Tuning a helical minibinder against a YceI family protein

The starting design is a 75-residue minibinder that lays two helices against a YceI family protein from Amycolatopsis. Every structure and every verdict on binding here comes from computation, with no experimental measurement behind it.

Target sequence: MSDTELLPAPAGTGRTLRPDRCVVEPSLRFLRFPLARARFTATAGYLDVSEDPALFVELDVPSVRTYPWPLKYLIRHDARVLTFTSGEFVVEGRRVRIDGWIGDRPLVLSGELRPVDEEGIVLWAKGILPRPRRAPWYVRRVHVEIAIEFVR

Starting design: NKIEIMLEYIFIHILIKMGLRVAADPNASDEELDEYIELTADAIESFIAKGLDKDKETYNRLLSTLRKLIAKRNQ

The predicted pose of the binder on its target:
Amino acid sequence: MSDTELLPAPAGTGRTLRPDRCVVEPSLRFLRFPLARARFTATAGYLDVSEDPALFVELDVPSVRTYPWPLKYLIRHDARVLTFTSGEFVVEGRRVRIDGWIGDRPLVLSGELRPVDEEGIVLWAKGILPRPRRAPWYVRRVHVEIAIEFVR
Amino acid sequence: NKIEIMLEYIFIHILIKMGLRVAADPNASDEELDEYIELTADAIESFIAKGLDKDKETYNRLLSTLRKLIAKRNQ
């Protein structure tokens, strides 16, 4: 059996998120002006880049901090946890494209896997969040940048 | 609440300024004009929904911006 894809069987191939080594930073642009940024704390996550690549990240919504601070109303969410779950995940060398979902909304992440040491790897990626359904009229595109360290 | 109203005004003033620039730009594309028309219409709807249209000066500036964008689009 070459596929260790028994769900979920991360032993030997999977890596877990280091909460202290994660940056998840959405930013707001309005009419091409960078106006605001936010930063979330990640609480848990899992990365496997073997035969069936997978990514899962949990964010703590109440932990969000915004610049400027009044923009926290743009990030208000009913749930206390927001999750990214991968679907199609293509790895070509160090480059990755990850089609997935943040909550129930689609999000495509593009970026790189960068080894840190023999046990760690950093996923650095960017994407554009779909417009939230209840967003104010001036929130059109929310850019996201992540840098998440996963370790064995 | 007051933070939502503050943000509303900040973005409305940005939209008016940029919308008038686009409406006066001879090189503005139809796609760009359509984007600003949609944004300005959405801003007006939000302004009314929040009861801010009692500020007639700002309301009329939004309407004027929308009219100029539509006029440019229809040339």

The modelled site is mostly hydrophobic. Early in the binder's first helix, Ile3, Met6 and Leu7 meet a helical stretch of the target running from Trp69 to Tyr73. Binder Phe11 sits among target Phe30, Leu35, Trp137 and Tyr138, while binder Ile14 and Met18 reach the region around target Phe30 and Phe33. Both helices close around Trp137, on a target loop, and binder Asp42 in the second helix forms a salt bridge with target Arg140. Each mutant is made from the current lead, the best design so far, and compared with it.

1. What does Phe11Gln do to the first helix, where the phenylalanine touches target Phe30, Leu35, Trp137 and Tyr138? The modelled interface deteriorates, and the starting design remains the current lead. The mutant cannot be placed reliably on the target, so its contacts are unknown. A polar amide is probably a poor replacement for a ring among so many nonpolar neighbours.

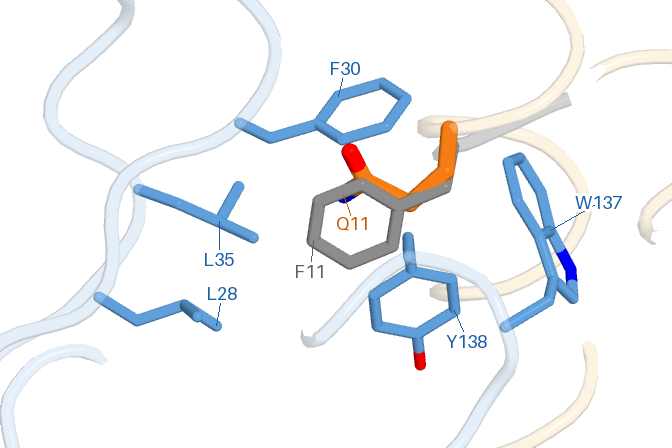
Phe11Gln, with the old side chain in gray, the new one in orange and target Leu28, Phe30, Leu35, Trp137 and Tyr138 in blue. In every panel, a dashed line is a polar contact in that particular model; the description keeps to bonds found in a majority of the models.

2. Near the start of the first helix, binder Ile3 rests against target Trp69 and Tyr73. How does Ile3Val fare? The modelled interface is essentially unchanged, and the substitution is not kept. Valine, one carbon smaller, still reaches target Tyr73 but no longer Trp69, which suggests that the missing contact contributes little.

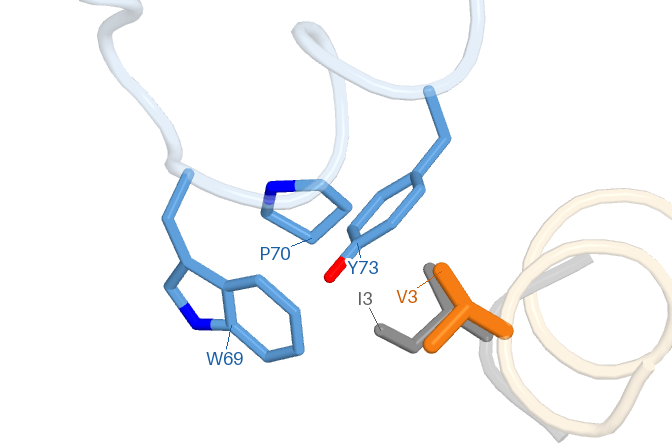
Ile3Val beside target Trp69, Pro70 and Tyr73.

3. Binder Glu8, in the first helix, lies against target Trp137 and hydrogen bonds to it. What follows when Glu8Lys reverses its charge? The modelled interface deteriorates sharply, and no dependable pose emerges. A carboxylate can accept a hydrogen bond from the tryptophan's ring NH, whereas lysine's charged amine cannot, which may be part of the reason.

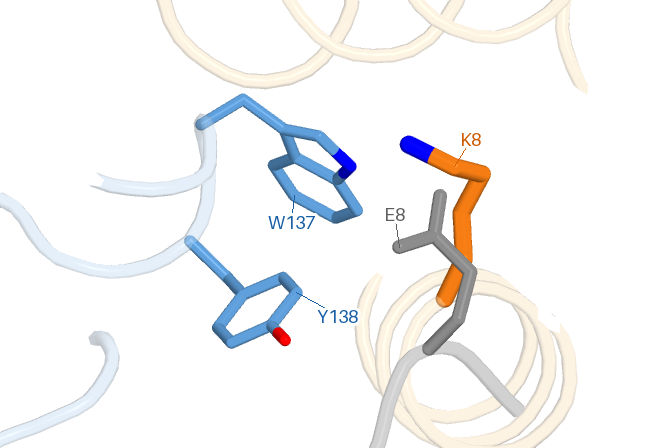
Glu8Lys with target Trp137 and Tyr138.

4. What if Ile3Asp puts a charge where the binder's isoleucine meets target Trp69 and Tyr73? The modelled interface holds about level, and the current lead stays. Aspartate makes no lasting contact with the target, while binder Leu7 picks up target Trp69. Together with the valine result, this suggests a tolerant position at the edge of the site.

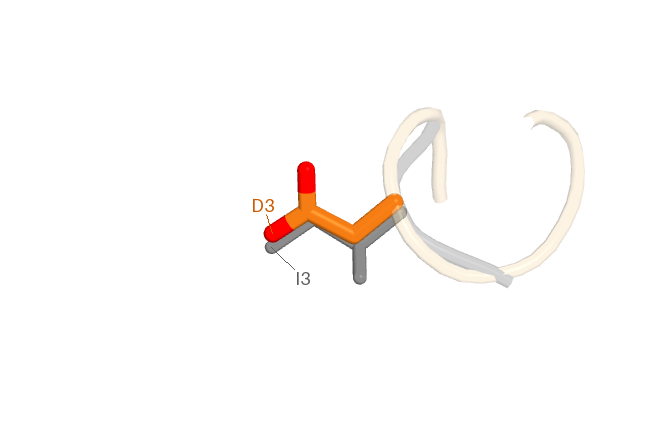
Ile3Asp, with the old binder laid onto the new pose and no target residue near enough to draw.

5. Farther along the first helix, binder Ile14 touches target Phe30. Does the longer, more flexible side chain of Ile14Met make a difference? The modelled interface stays much the same, so isoleucine is retained. Methionine reaches target Phe33 and Leu35 as well as Phe30, but the cost of ordering a flexible chain may cancel the benefit of its wider reach.

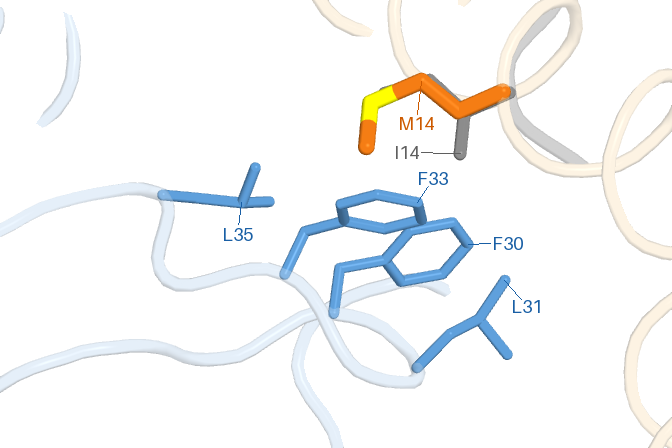
Ile14Met among target Phe30, Leu31, Phe33 and Leu35.

6. How does an aromatic ring fare in the same spot beside target Phe30, with Ile14Phe? The modelled interface improves, and this mutant becomes the current lead. The ring leans on target Leu35 instead of Phe30; elsewhere, binder Met6 gains target Trp69 and binder Met18 loses target Leu31. Since methionine touches more residues to no advantage, the shape and rigidity of the ring may be what counts.

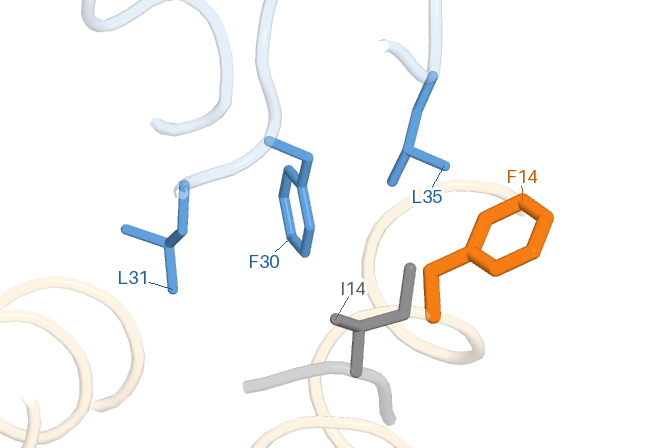
Ile14Phe with target Phe30, Leu31 and Leu35.

7. In the second helix, binder Leu39 now contacts target Phe30, Leu31 and Arg140. What comes of moving its branch point with Leu39Ile? The modelled interface deteriorates. Isoleucine trades target Leu31 for Trp137, and although binder Met18 regains that leucine, binder Met6 and Leu7 both lose target Pro70. Branching next to the backbone may alter how the two helices settle on the site.

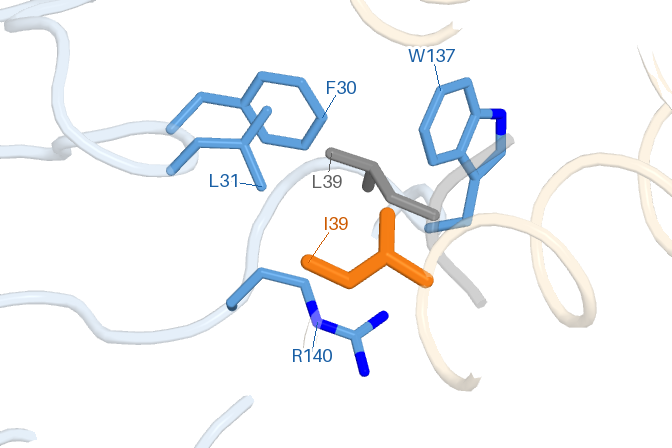
Leu39Ile amid target Phe30, Leu31, Trp137 and Arg140.

8. Binder Leu52 lies in a loop and has no regular partner on the target. Does Leu52Gln matter? It does: the modelled interface deteriorates. Glutamine has no regular partner either, yet binder Ile3 loses target Tyr73 and binder Met6 loses target Trp69 and Pro70. Local contacts do not explain this, though the leucine might support the binder's own fold.

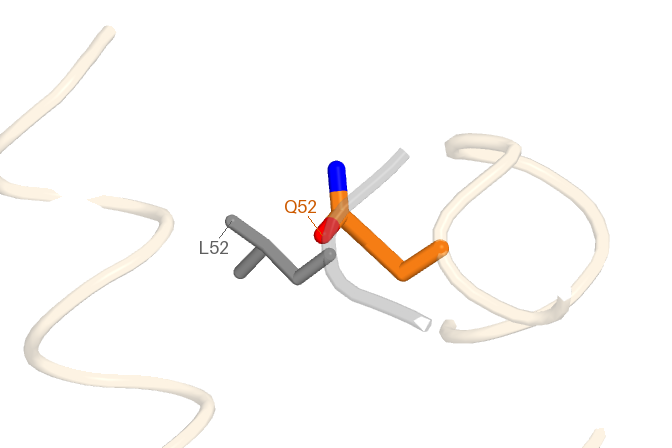
Leu52Gln, with no target residue close enough to show.

9. In the current lead, binder Phe11 is surrounded by target Leu28, Phe30, Leu35, Pro68, Trp137 and Tyr138. What happens with Phe11Val, which is smaller but still hydrophobic? The modelled interface deteriorates. Valine keeps only target Phe30, Trp137 and Tyr138, and binder Phe14 also comes away from target Leu35. Taken with the glutamine result, this suggests that the pocket needs bulk as well as nonpolar character.

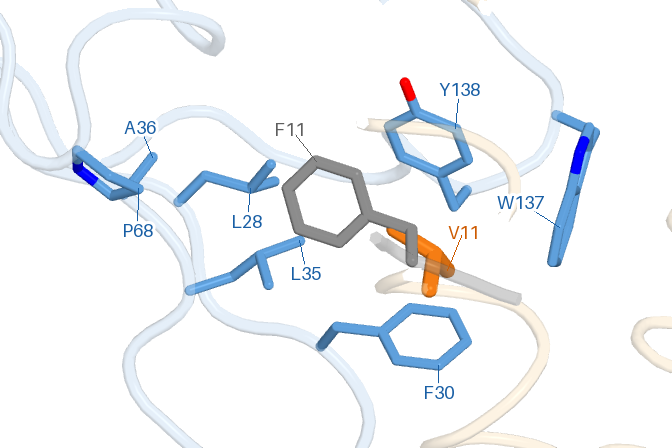
Phe11Val among target Leu28, Phe30, Leu35, Ala36, Pro68, Trp137 and Tyr138.

10. Glu8Asp keeps the charge but shortens the binder side chain that touches and hydrogen bonds to target Trp137. What is the effect? Here the modelled interface deteriorates. The hydrogen bond survives, but the packing against the tryptophan is gone, and binder Met6 and Leu7 lose target Pro70. Making the same bond with a shorter arm may pull the helix out of position.

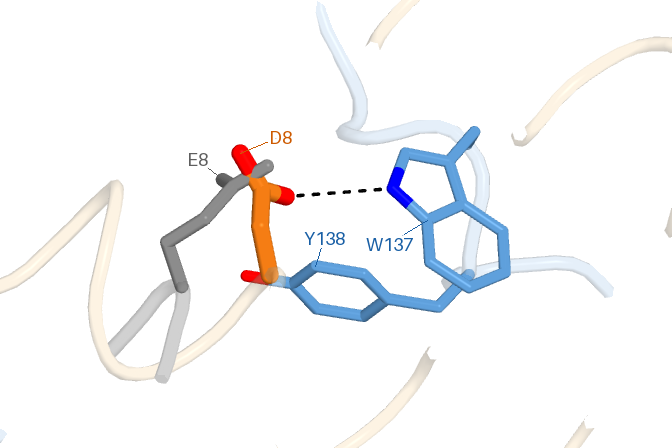
Glu8Asp next to target Trp137 and Tyr138.

11. Binder Met18, in the first helix, lies against target Phe33. How does the design respond to Met18Pro? The modelled interface deteriorates severely, leaving no trustworthy placement from which to read contacts. Proline lacks the backbone NH needed for helical hydrogen bonding, so it probably distorts the helix that supplies much of the interface.

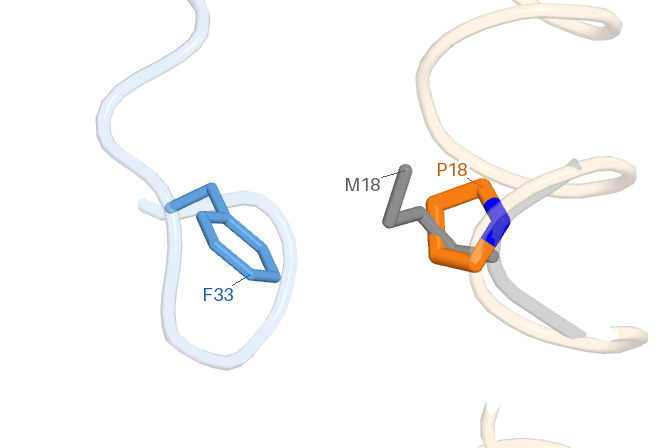
Met18Pro near target Phe33, with the mutant laid onto the earlier design's pose.

12. Binder Met6 touches target Trp69 and Pro70. What does a ring bring to this part of the first helix, in Met6Phe? The modelled interface deteriorates. Phenylalanine finds no stable contact, and binder Ile3, Leu7 and Phe14 lose target Tyr73, Leu71 and Leu35 respectively, although binder Glu35 gains a salt bridge to target Arg32. A rigid ring may be unable to follow a surface that methionine can adapt to.

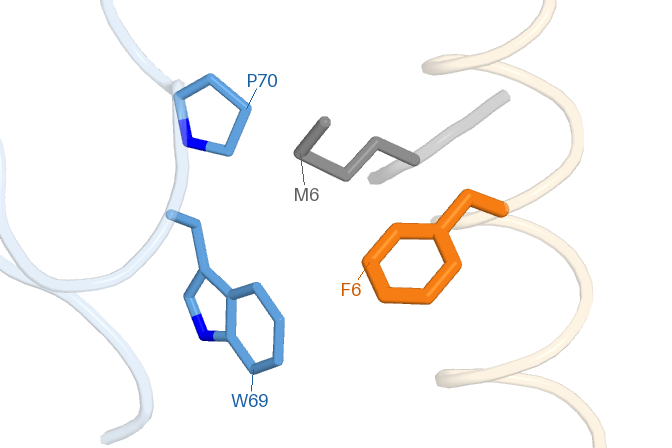
Met6Phe alongside target Trp69 and Pro70.

13. What if Glu8Val offers target Trp137 a small hydrophobic neighbour in place of the binder's hydrogen-bonding glutamate? The modelled interface deteriorates, and glutamate stays. Valine cannot make the hydrogen bond and only grazes target Trp137 and Tyr138. The lysine, aspartate and valine results together suggest that this position needs both a hydrogen bond acceptor and sufficient reach.

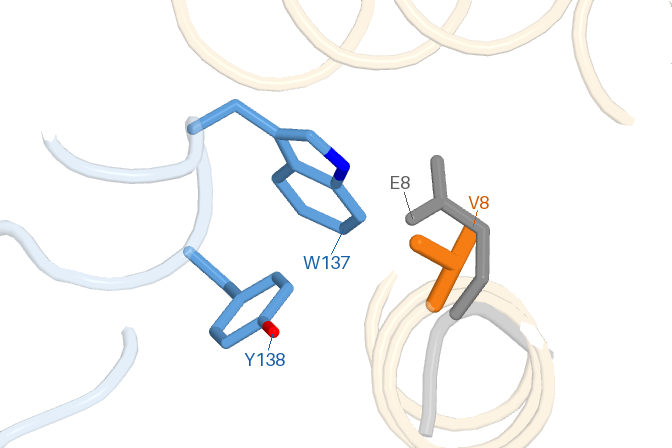
Glu8Val with target Trp137 and Tyr138.

14. Late in the first helix, binder Val22 makes no persistent contact with the target. What does one more carbon do, in Val22Ile? The modelled interface improves, making Ile14Phe/Val22Ile the current lead. Isoleucine reaches target Arg32 and Phe33, so the extra length probably closes a small gap and extends the packed surface along the helix.

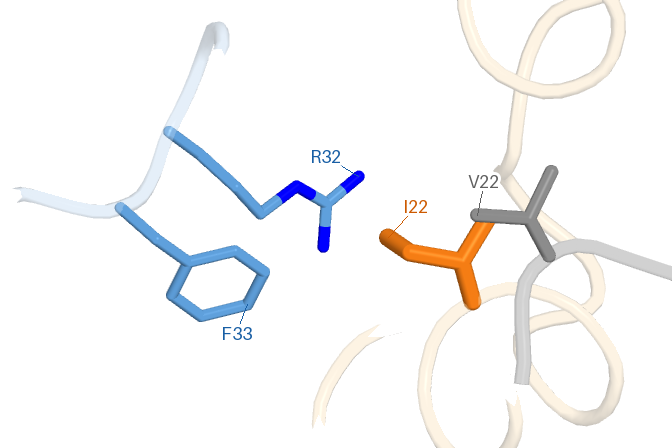
Val22Ile beside target Arg32 and Phe33.

15. In this lead, binder Met6 contacts just target Trp69. What happens when Met6Gly removes the side chain? The modelled interface deteriorates markedly. Glycine has no hold on the target, binder Ile10 loses target Pro70, and binder Phe11 exchanges target Ala36 and Pro68 for Leu28. As with phenylalanine here, the tryptophan contact disappears, and glycine's flexibility may also loosen the helix.

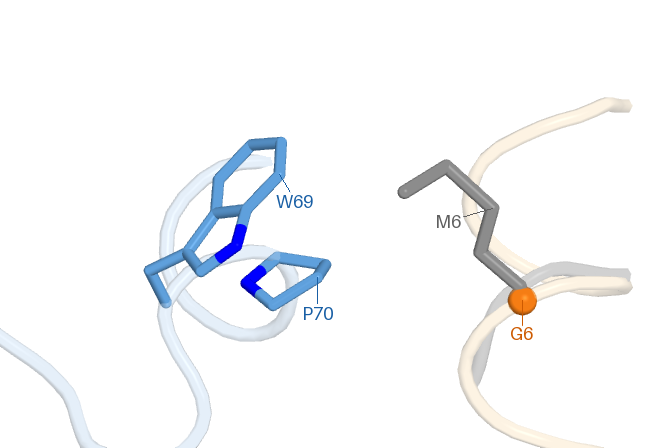
Met6Gly with target Trp69 and Pro70.

16. Binder Glu32, in the second helix, now touches target Leu31 and forms a salt bridge with target Arg32. How does Glu32Trp compare? With tryptophan, the modelled interface deteriorates. The ring lies against the arginine, but the salt bridge and leucine contact vanish, and binder Arg21 and Ile22 lose target Phe33. New contacts at binder Glu8 and Phe11 apparently cannot make up for these losses.

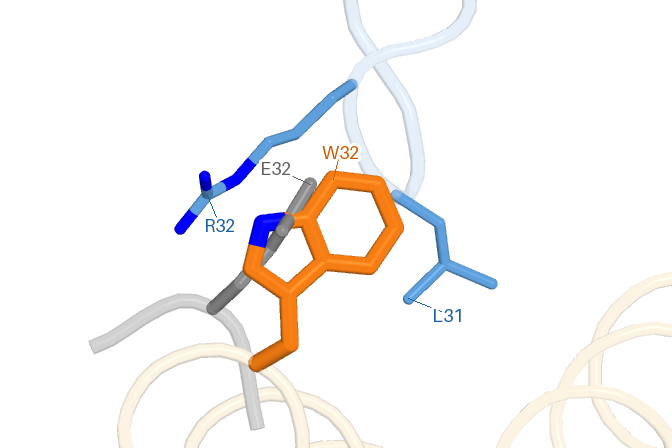
Glu32Trp near target Leu31 and Arg32.

17. Also in the second helix, binder Tyr36 hydrogen bonds to the backbone of target Phe30 and touches target Phe33. What is the result of Tyr36Leu? The modelled interface improves, and the substitution joins the current lead. Leucine gives up the hydrogen bond and nestles against target Phe30, while binder Glu8 regains its packing with target Trp137. A compact nonpolar side chain may let the helices seat more comfortably.

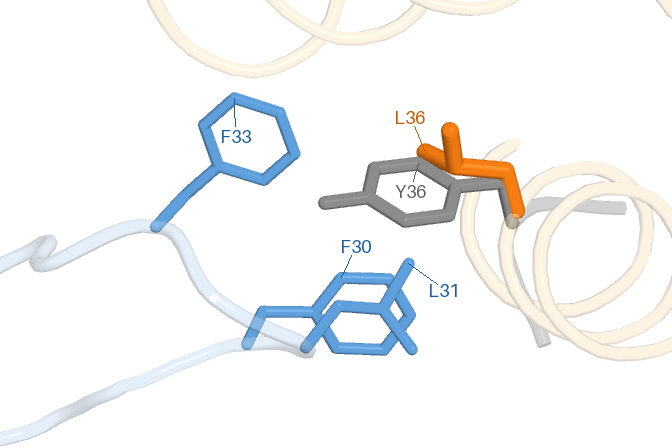
Tyr36Leu among target Phe30, Leu31 and Phe33.

18. Binder Ile22 now rests on target Phe33. What does Ile22Asp do there? The modelled interface deteriorates greatly, and isoleucine is retained. Aspartate keeps no consistent contact and the binder shifts, gaining contacts with target Phe30 and Leu31 while binder Ile3 and Met6 lose their partners at the far end. A short, charged side chain probably suits this aromatic surface poorly, even with target Arg32 nearby.

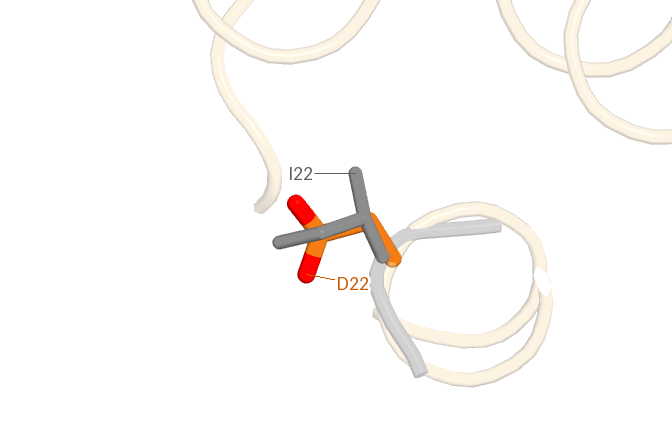
Ile22Asp, with the old binder laid onto the new pose and no target residue within drawing range.

The best design overall is Ile14Phe/Val22Ile/Tyr36Leu. Its modelled interface is far better than that of the starting design and is predicted with confidence.

Final design: NKIEIMLEYIFIHFLIKMGLRIAADPNASDEELDELIELTADAIESFIAKGLDKDKETYNRLLSTLRKLIAKRNQ

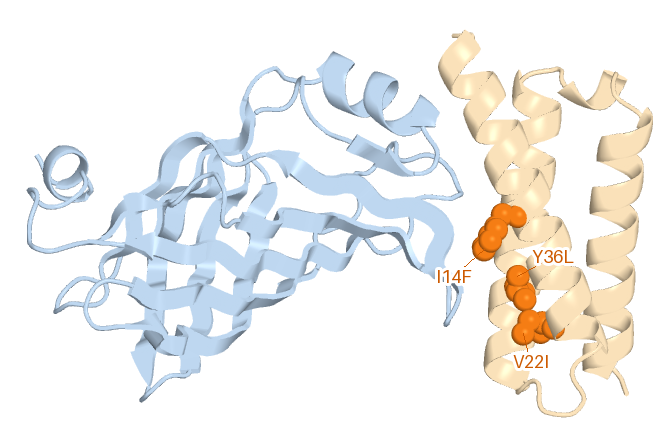
The whole final complex, with the target in pale blue, the binder in pale orange and the side chains of Ile14Phe/Val22Ile/Tyr36Leu as orange spheres.

For this target, the predictions favor an intact first helix presenting a long hydrophobic face. At its centre, binder position 11 prefers a large nonpolar ring between target Leu35, Pro68, Trp137 and Tyr138, and position 8 prefers glutamate, which can both hydrogen bond to target Trp137 and lie against it. Binder Ile12, Leu15, Ala43 and Ser46 also surround that tryptophan, though their roles are untested. Toward target Phe30, Phe33 and Leu35, the favored binder residues are phenylalanine at 14, isoleucine at 22 and leucine at 36 and 39, with Met18 lying across the same patch. At the other end, flexible binder Met6 suits target Trp69, while position 3 tolerates a smaller or an acidic side chain.

Around this core, the favored design pairs binder Asp25 and Glu32 with target Arg32, and binder Asp42 with target Arg140, although only Glu32 is probed by a substitution. The predictions argue against proline or glycine within the first helix, polar or charged replacements at binder positions 11 and 22, any of the tried departures from Glu8, and bulky rings at 6 and 32. They also favor keeping binder Leu52, even though it sits away from the target.